The target was a DUF722 domain-containing protein.

Target sequence: MADKLDRIIGDYLTGRLAANIKARELDLRARKPKDNLGIRTQSLGIAPQEIEYLRVEEDELKGVLGKMKRQKEILDMFWYIECSDTKKALLLHYRQRMTWYGVAQEMFVGVTTLWRWNKSFKEMIRPYL

Starting binder sequence: SPLVEAVINAKTLAERRARLKRLLRHTHERLVAPLKNSSKYPAAQKKMKELARQAVPLMVNEEPLTKEQIAKLRRLVQQIEDIAA

A model of the two together, with the target as the first chain:
């Protein structure tokens, strides 16, 4: 079974995490409140755009959207400060789908070194995800 | 550092998060990344990662920053500036 962190890093580096965040935002905004909320918002003077904002804001604070956004923020911070050799190795492995042995050949770096770099990055982010 | 002070003066969690992200990115890009071919880089990168470890929990914690958290942010940024000087 794949490590949860490997899946999260893969989603981050392939752009799937950012796409999932956007898709969740669009889904929350596209939901139809008119059968219930549209009528209530008209009687309360709340515009439909304000209702969408309130739903997105609530999910950002308490739900799935908020969790994904926090994961991306955490990964952004540690990624941007990571050294360029580790970034290159992780991109080749997770985004280009190369085996660690393929990455080793491409970068002229020992495979055990790459395993250590990957483990170090994963252990650095694990407490926050 | 004006970016550290901006973090301290944030009035909402959203402001704190944005200013911490700016602090980490700016500190790395302006002070640490330029040292990558220097003998100073391992020490600077170590402090940069420690700054991130201290800062990231503050992005999700709604409570006000403690004096100890503020002092650590100031100290770590100063240490990175000293290495890069």
């Amino acid at each position: 079974m794949a490590d949860k962190l490997d899946r999260i890093i893969g989603d981050y580096l392939t752009g799937r995490l950012a796409a999932n965040i956007k898709a969740r935002e669009l889904d929350l905004r596209a939901r139809k409140p008119k059968d219930n909320l549209g009528i209530r918002t008209q009687s309360l003077g709340i515009a439909p755009q304000e209702i969408e904002y309130l739903r997105v804001e609530e999910d950002e604070l308490k739900g799935v959207l908020g969790k994904m956004k926090r994961q991306k923020e955490i990964l952004d911070m540690f990624w941007y400060i990571e050294c360029s050799d580790t970034k290159k190795a992780l991109l080749l492995h997770y985004r280009q789908r190369m085996t660690w042995y393929g990455v080793a050949q491409e970068m002229f770096v020992g495979v055990t070194t790459l395993w250590r770099w990957n483990k170090s990055f994963k252990e650095m982010i694990r407490p926050y995800l | 550092s004006p970016l550290v002070e901006a973090v301290i003066n944030a009035k909402t969690l959203a402001e704190r998060r944005a200013r911490l992200k700016r602090l980490l990115r700016h500190t790395h890009e302006r002070l640490v990344a330029p040292l990558k071919n220097s003998s100073k880089y391992p020490a600077a990168q170590k402090k940069m990662k420690e700054l991130a470890r201290q800062a990231v929990p503050l992005m999700v914690n709604e409570e006000p920053l403690t004096k100890e958290q503020i002092a650590k942010l100031r100290r770590l940024v100063q240490q990175i500036e000293d290495i890069a000087a």

All structures and effects described here were computed by a prediction model, not measured, and real binding may differ.

The first mutant combined R25V and K49I. Binder R25, on helix 2, lay against target Y80, while K49, on helix 3, touched target I81 and M124 and formed a salt bridge with E82. The variant was predicted to be affinity-lowering, and the starting sequence remained the working design. The model could not place the mutant reliably on the target. Two long, charged side chains had become shorter and branched, which may have cost reach and charge pairing.

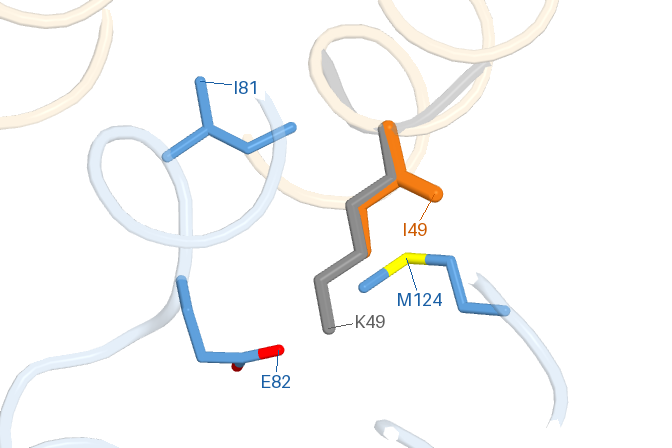
K49I laid onto the earlier design's pose near target I81, E82 and M124, with the old side chain gray, the new one orange and target residues blue. Here and below, any dashes link polar atoms that lie close in one sampled model; some don't hold up in repeat predictions, and the text doesn't count them.

E29D shortened a helix 2 glutamate that had no consistent contact with the target. Here the computed call was that binding was sharply up, and the mutant became the working design. D29 rested against target Y80 and hydrogen-bonded to it. Aspartate keeps the charge with one less methylene, so the gain probably came from holding a less mobile carboxylate at a distance that suited the tyrosine.

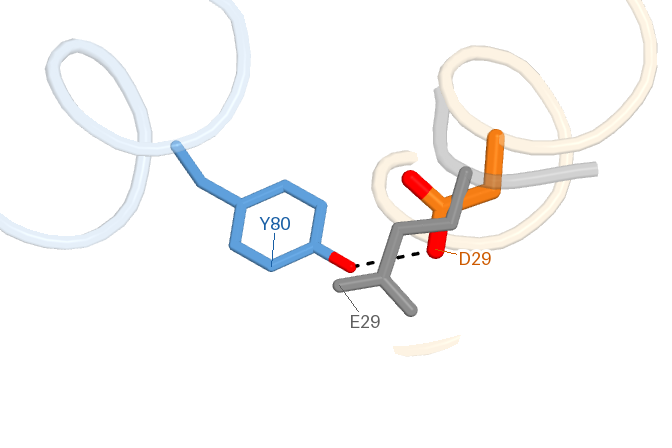
E29D beside target Y80.

K49Q and A52L came together on helix 3, where K49 paired with target E82 and touched M124, and A52 sat against target F78. Applied to this binder, the pair was predicted to be highly detrimental and was dropped. No dependable bound arrangement emerged. Leucine may have been too large for the space beside F78, although glutamine also removed the charge facing E82.

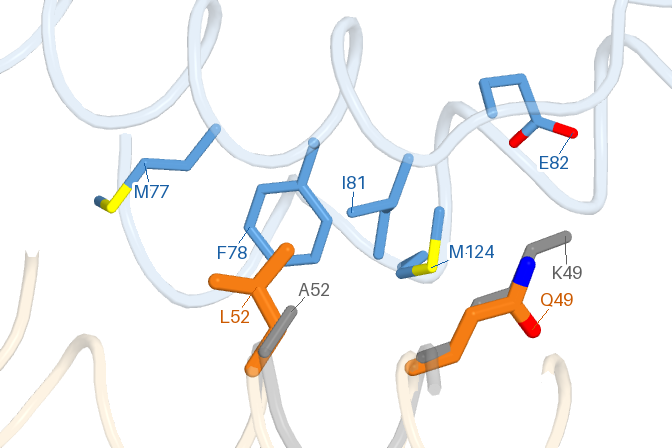
K49Q and A52L with target M77, F78, I81, E82 and M124.

The next mutant carried R25Y and Q45H. Binder R25 leaned on target Y80, and Q45, on helix 3, hydrogen-bonded to the backbone of target I81. The predicted binding call was a gain, and both substitutions entered the working design. Y25 touched target M77 as well as Y80, while H45 kept the backbone bond and added contact with target E82 and C83. Binder K49 lost its salt bridge to E82. Broader packing by the rings plausibly outweighed that loss, but neither substitution could be credited alone.

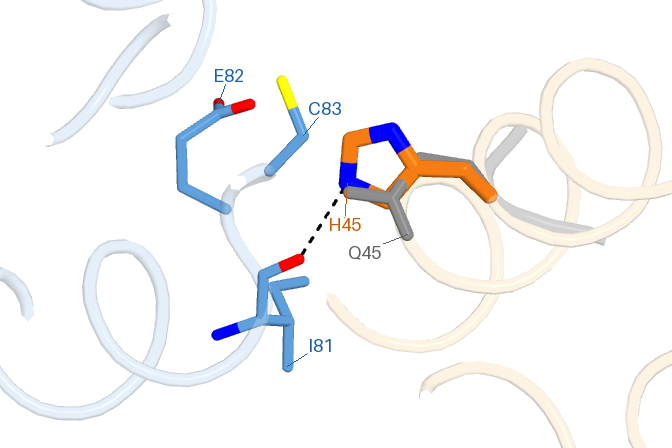
Q45H with target I81, E82 and C83.

L31K replaced a helix 2 leucine that made no lasting contact with the target. The model marked it as roughly affinity-preserving, and it was not carried forward. The lysine found no partner either, suggesting that this position lay outside the interface and could accept either a hydrophobic or a charged side chain.

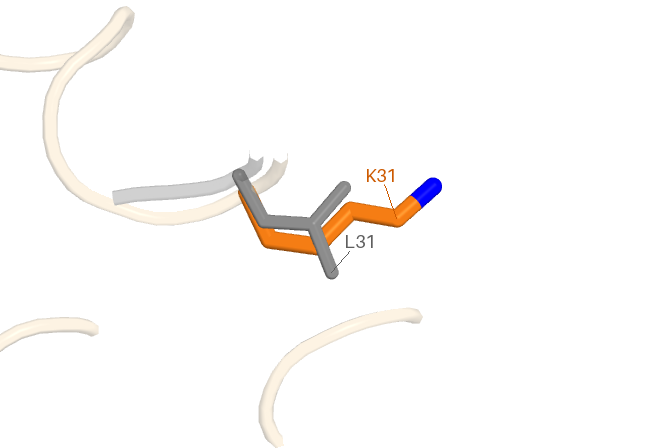
L31K, with no target residue near enough to be drawn.

M48N changed a helix 3 methionine that rested on target I81. In the prediction, binding was about flat, and the working design kept M48. The asparagine only grazed I81, and binder H45 lost its bond to that residue's backbone, but binder L24 came into contact with I81. That new packing may have compensated for the smaller, more polar side chain.

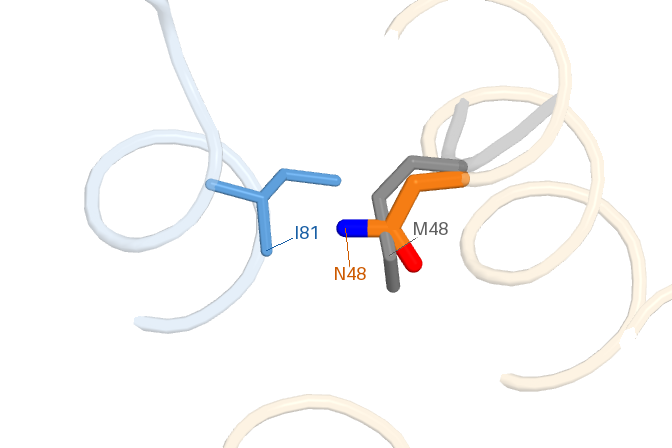
M48N beside target I81.

Y41N and R53K altered two sites on helix 3. Y41 touched target C83, and R53 made a backbone hydrogen bond to target Y128. Together they were predicted to be detrimental to binding and were set aside. N41 lost hold of the target, whereas K53 kept the backbone bond and reached target M124, and binder K49 regained its salt bridge with target E82. Losing the aromatic ring beside C83 was a plausible cause, though it was not tested separately.

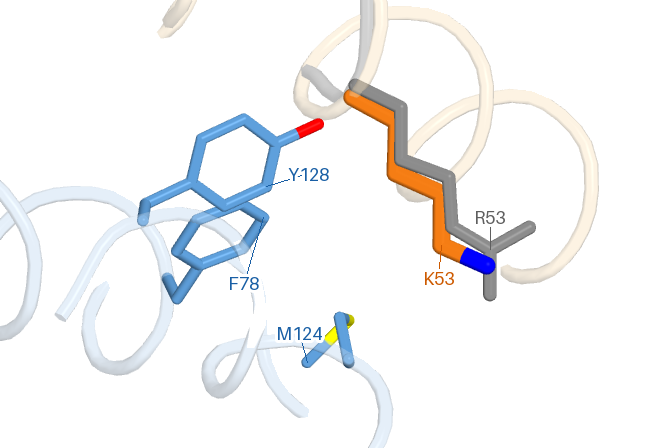
R53K with target F78, M124 and Y128.

R17H was paired with K49Y. Binder R17, on helix 2, formed a salt bridge with target E73, and K49 touched target M124. The computed binding call was a loss, so neither was kept. H17 made a hydrogen bond to E73 in place of the salt bridge, while Y49 spread over target F78, I81 and M124 and hydrogen-bonded to E82. The added contacts did not explain the result. Weaker charge pairing at position 17 or crowding at 49 might have been responsible.

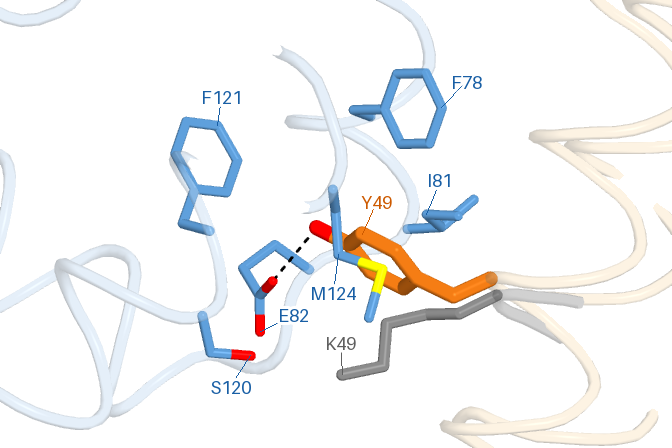
K49Y with target F78, I81, E82, S120, F121 and M124.

Y25R and M48W followed. Binder Y25 lay across target M77 and Y80, and M48 met target I81. This variant was modelled as strongly affinity-lowering and was discarded. Its position on the target was too uncertain to assign contacts. Arginine had been accommodated at position 25 in earlier designs, so suspicion fell on the bulky tryptophan, which may not have fitted against I81 as a flexible methionine did.

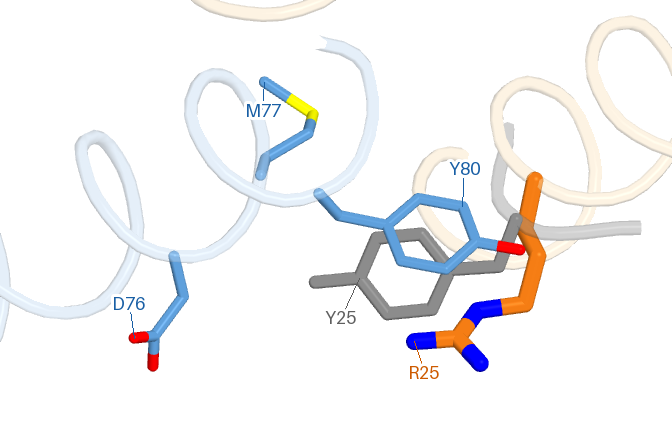
Y25R with target D76, M77 and Y80.

Another mutant joined Y25L to V56W. Y25 contacted target M77 and Y80, while V56, on helix 3, nestled against target F78 and Y128. Predicted binding was steeply down, and the working design stood. The model settled on no trustworthy complex. A tryptophan in a valine-sized space could have forced the helices away from the target, although the loss of the ring at position 25 may also have contributed.

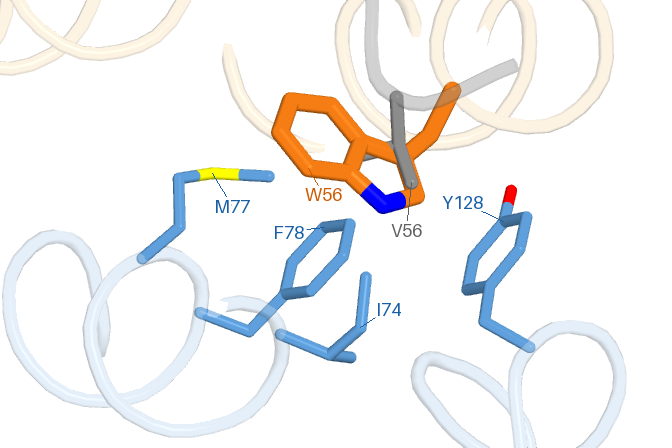
V56W with target I74, M77, F78 and Y128.

H28M was a single substitution on helix 2, where the histidine sat against target Y80 and I81. Applied to the working design, it was predicted to be very harmful to binding, and H28 stayed. Methionine touched the same residues. Binder Y41 lost target C83, while binder K49 gained contact with I81 and a salt bridge to target E82. These shifts did not readily account for so large a drop, and the flat shape or polarity of histidine may have mattered.

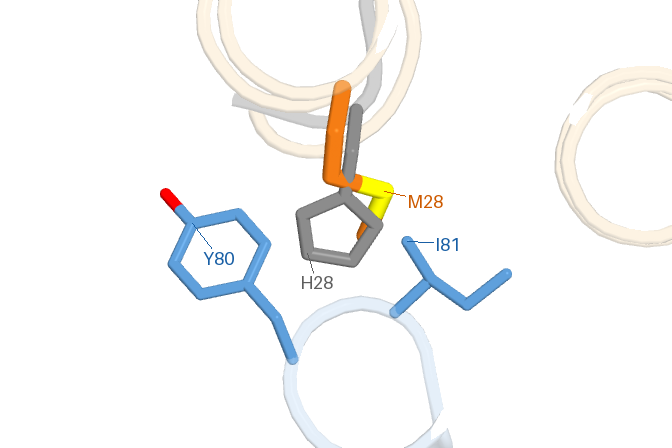
H28M with target Y80 and I81.

Y25A and M59H changed two residues that both touched target M77, with Y25 also covering target Y80 and M59 approaching from helix 3. The modelled call was a large loss, and the pair was rejected. A25 retained only Y80. H59 still met M77, and now also touched and hydrogen-bonded to target E73, while binder K21 lost its packing and salt bridge there. Target Y128 exchanged packing from binder P57 for R53. Histidine may have displaced a better partner for E73 while alanine left M77 less covered.

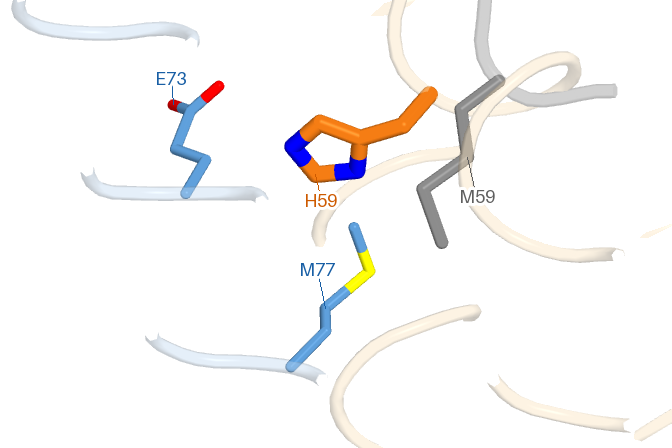
M59H with target E73 and M77.

D29G removed the binder side chain that touched and hydrogen-bonded to target Y80. The prediction labelled it severely affinity-lowering, so D29 was retained. Glycine made only glancing contact with the tyrosine. This supported the inference that the aspartate's hydrogen bond was important, although glycine's flexibility could also have loosened helix 2.

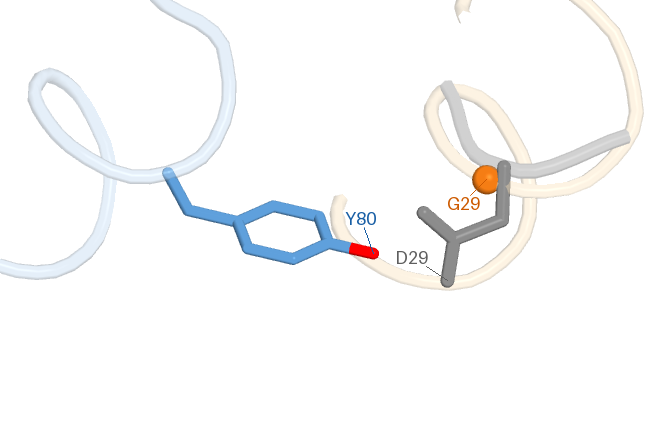
D29G beside target Y80.

K21H and Y25M lay a turn apart on helix 2. K21 ran alongside target E73 and M77 and formed a salt bridge with E73, and Y25 touched target M77 and Y80. The model's call was that binding was far down, and neither was adopted. M25 preserved the tyrosine's partners, but H21 kept only M77. The missing salt bridge was the likelier cause, since histidine is shorter than lysine and mostly uncharged at neutral pH.

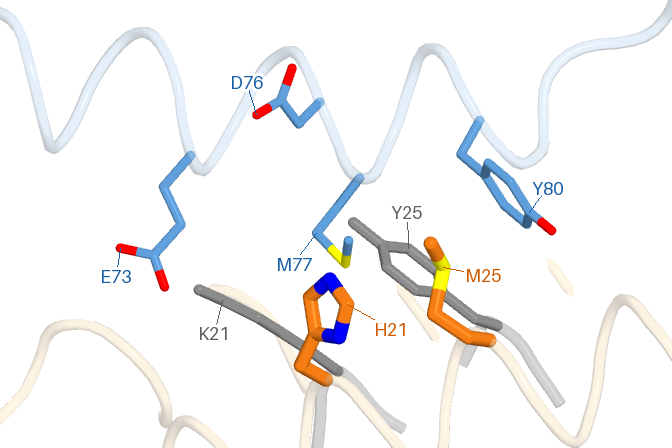
Y25M and K21H with target E73, D76, M77 and Y80.

D29L came with H45R. Binder D29 hydrogen-bonded to target Y80, while H45 bonded to the backbone of target I81 and touched E82 and C83. The combination was predicted to be deeply detrimental and was left behind. L29 no longer engaged the target. R45 kept the backbone bond and formed a salt bridge with E82, and binder K36 formed another with target D85. However, C83 lost its packing with binder positions 41 and 45, as did target E73 with K21 and target M77 with Y25. The new charge pairs apparently could not replace the Y80 bond and the lost packing.

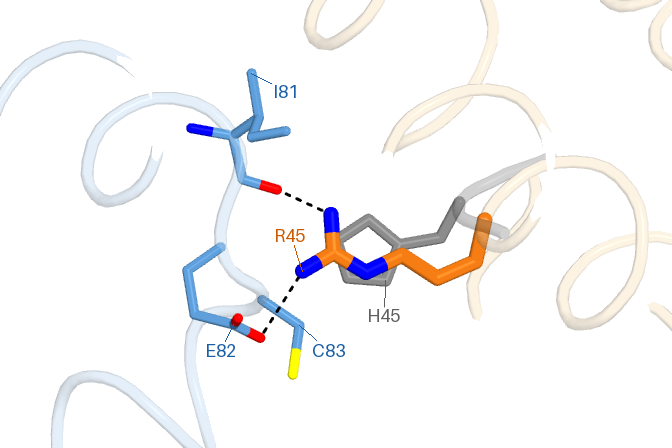
H45R with target I81, E82 and C83.

Y25R was next combined with R53Q. Y25 rested on target M77 and Y80, and R53 had its backbone hydrogen bond to target Y128. The predicted call against the target was a loss, leaving the working design unchanged. R25 touched only Y80. Q53 kept the backbone bond, contacted target F78, M124 and Y128, and hydrogen-bonded to the M124 backbone. Reduced cover of M77 or the loss of charge at position 53 might have offset these additions, but the contacts gave no clear answer.

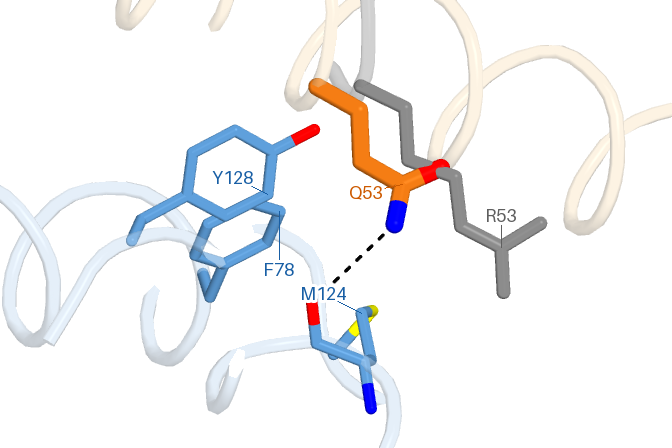
R53Q with target F78, M124 and Y128.

Y25R was also paired with P57T. Binder Y25 spanned target M77 and Y80, and P57, within helix 3, lay against target Y128. The variant was predicted to be affinity-enhancing and became the working design. R25 again touched only Y80, while T57 hydrogen-bonded to Y128. Binder L24 and A52 gained contact with target I81, and R53 with Y128. Because Y25R had also appeared in poorer mutants, threonine was the likelier contributor, though it was not isolated. It offered a hydroxyl group and may have relieved the strain that proline puts on a helix.

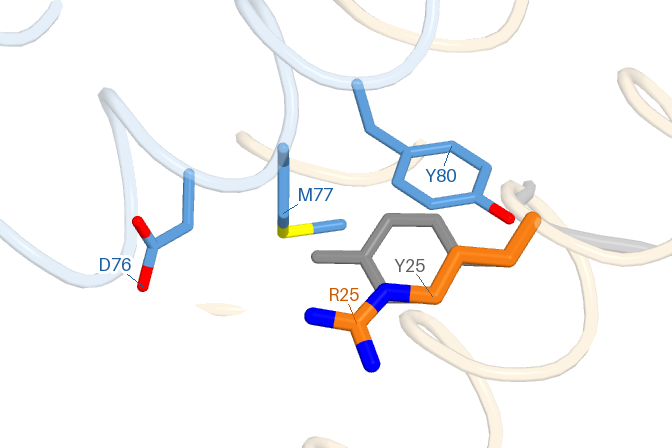
Y25R near target D76, M77 and Y80.

V56F enlarged a binder valine now surrounded by target I74, M77, F78 and Y128. Computed binding was down by a wide margin, and V56 was kept. Phenylalanine lost F78 while retaining the other partners. Binder K21 lost M77, and L24 and A52 lost target I81, although binder R17 gained a salt bridge to target E73 and R53 reached target M124. As with tryptophan here, the ring was probably too large and disturbed the neighbouring packing.

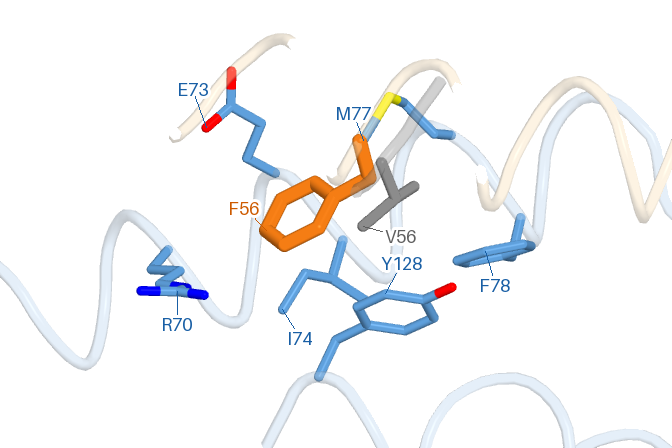
V56F with target R70, E73, I74, M77, F78 and Y128.

R17M and Y41R changed a binder arginine that now only brushed target E73 and a tyrosine that lay against target C83. Applied together, they were predicted to be detrimental to binding and were not taken up. M17 stayed at the fringe of E73, and R41 scarcely reached C83. The result echoed the mutant containing Y41N and suggested a role for the ring, though both tests included a second substitution.

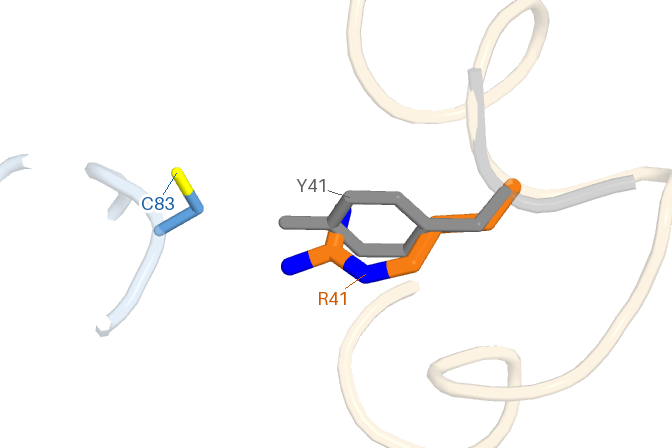
Y41R beside target C83.

The best design overall carried E29D, Q45H and P57T, with position 25 back at its original arginine. It was predicted to bind far better than the starting binder, and its interface was modelled with confidence.

Final binder sequence: SPLVEAVINAKTLAERRARLKRLLRHTHDRLVAPLKNSSKYPAAHKKMKELARQAVTLMVNEEPLTKEQIAKLRRLVQQIEDIAA

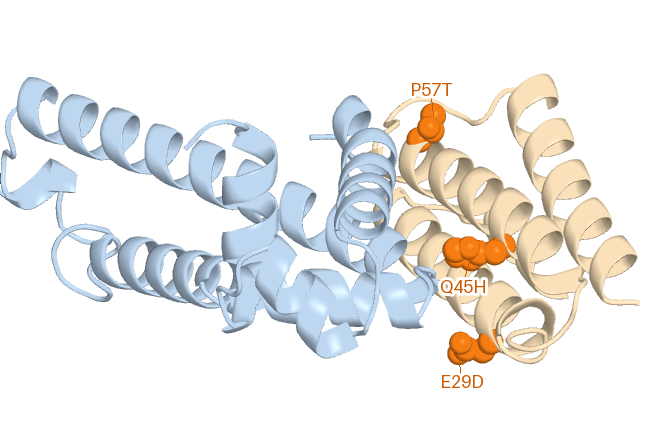
The whole final complex, with the target pale blue, the binder pale orange and the side chains that differ from the start as orange spheres.

The predictions favored a binder whose helices 2 and 3 fitted closely over the target's hydrophobic patch of I74, M77, F78 and I81. Small side chains at binder A52 and V56 suited its centre, with L24, M48 and M59 around them and V60 against target R70. Polar groups secured the edges: a long, positive K21 for target E73, a short, acidic D29 for target Y80, H45 for the backbone of target I81, and the T57 hydroxyl for target Y128. Histidine was preferred to methionine at binder position 28, and paired substitutions pointed more tentatively to tyrosine at 41, lysine at 49 and arginine at 53. Position 25 accommodated arginine or tyrosine against Y80, while 31 tolerated lysine and 48 asparagine.

The predictions argued most directly against an aromatic ring at binder position 56, removal of the D29 side chain and methionine at 28. Paired substitutions also cautioned against extra bulk at 48 or 52 and against disturbing the salt bridge from binder K21 to target E73. Added contacts alone were a poor guide, and the model favored side chains whose length and shape preserved the surrounding fit.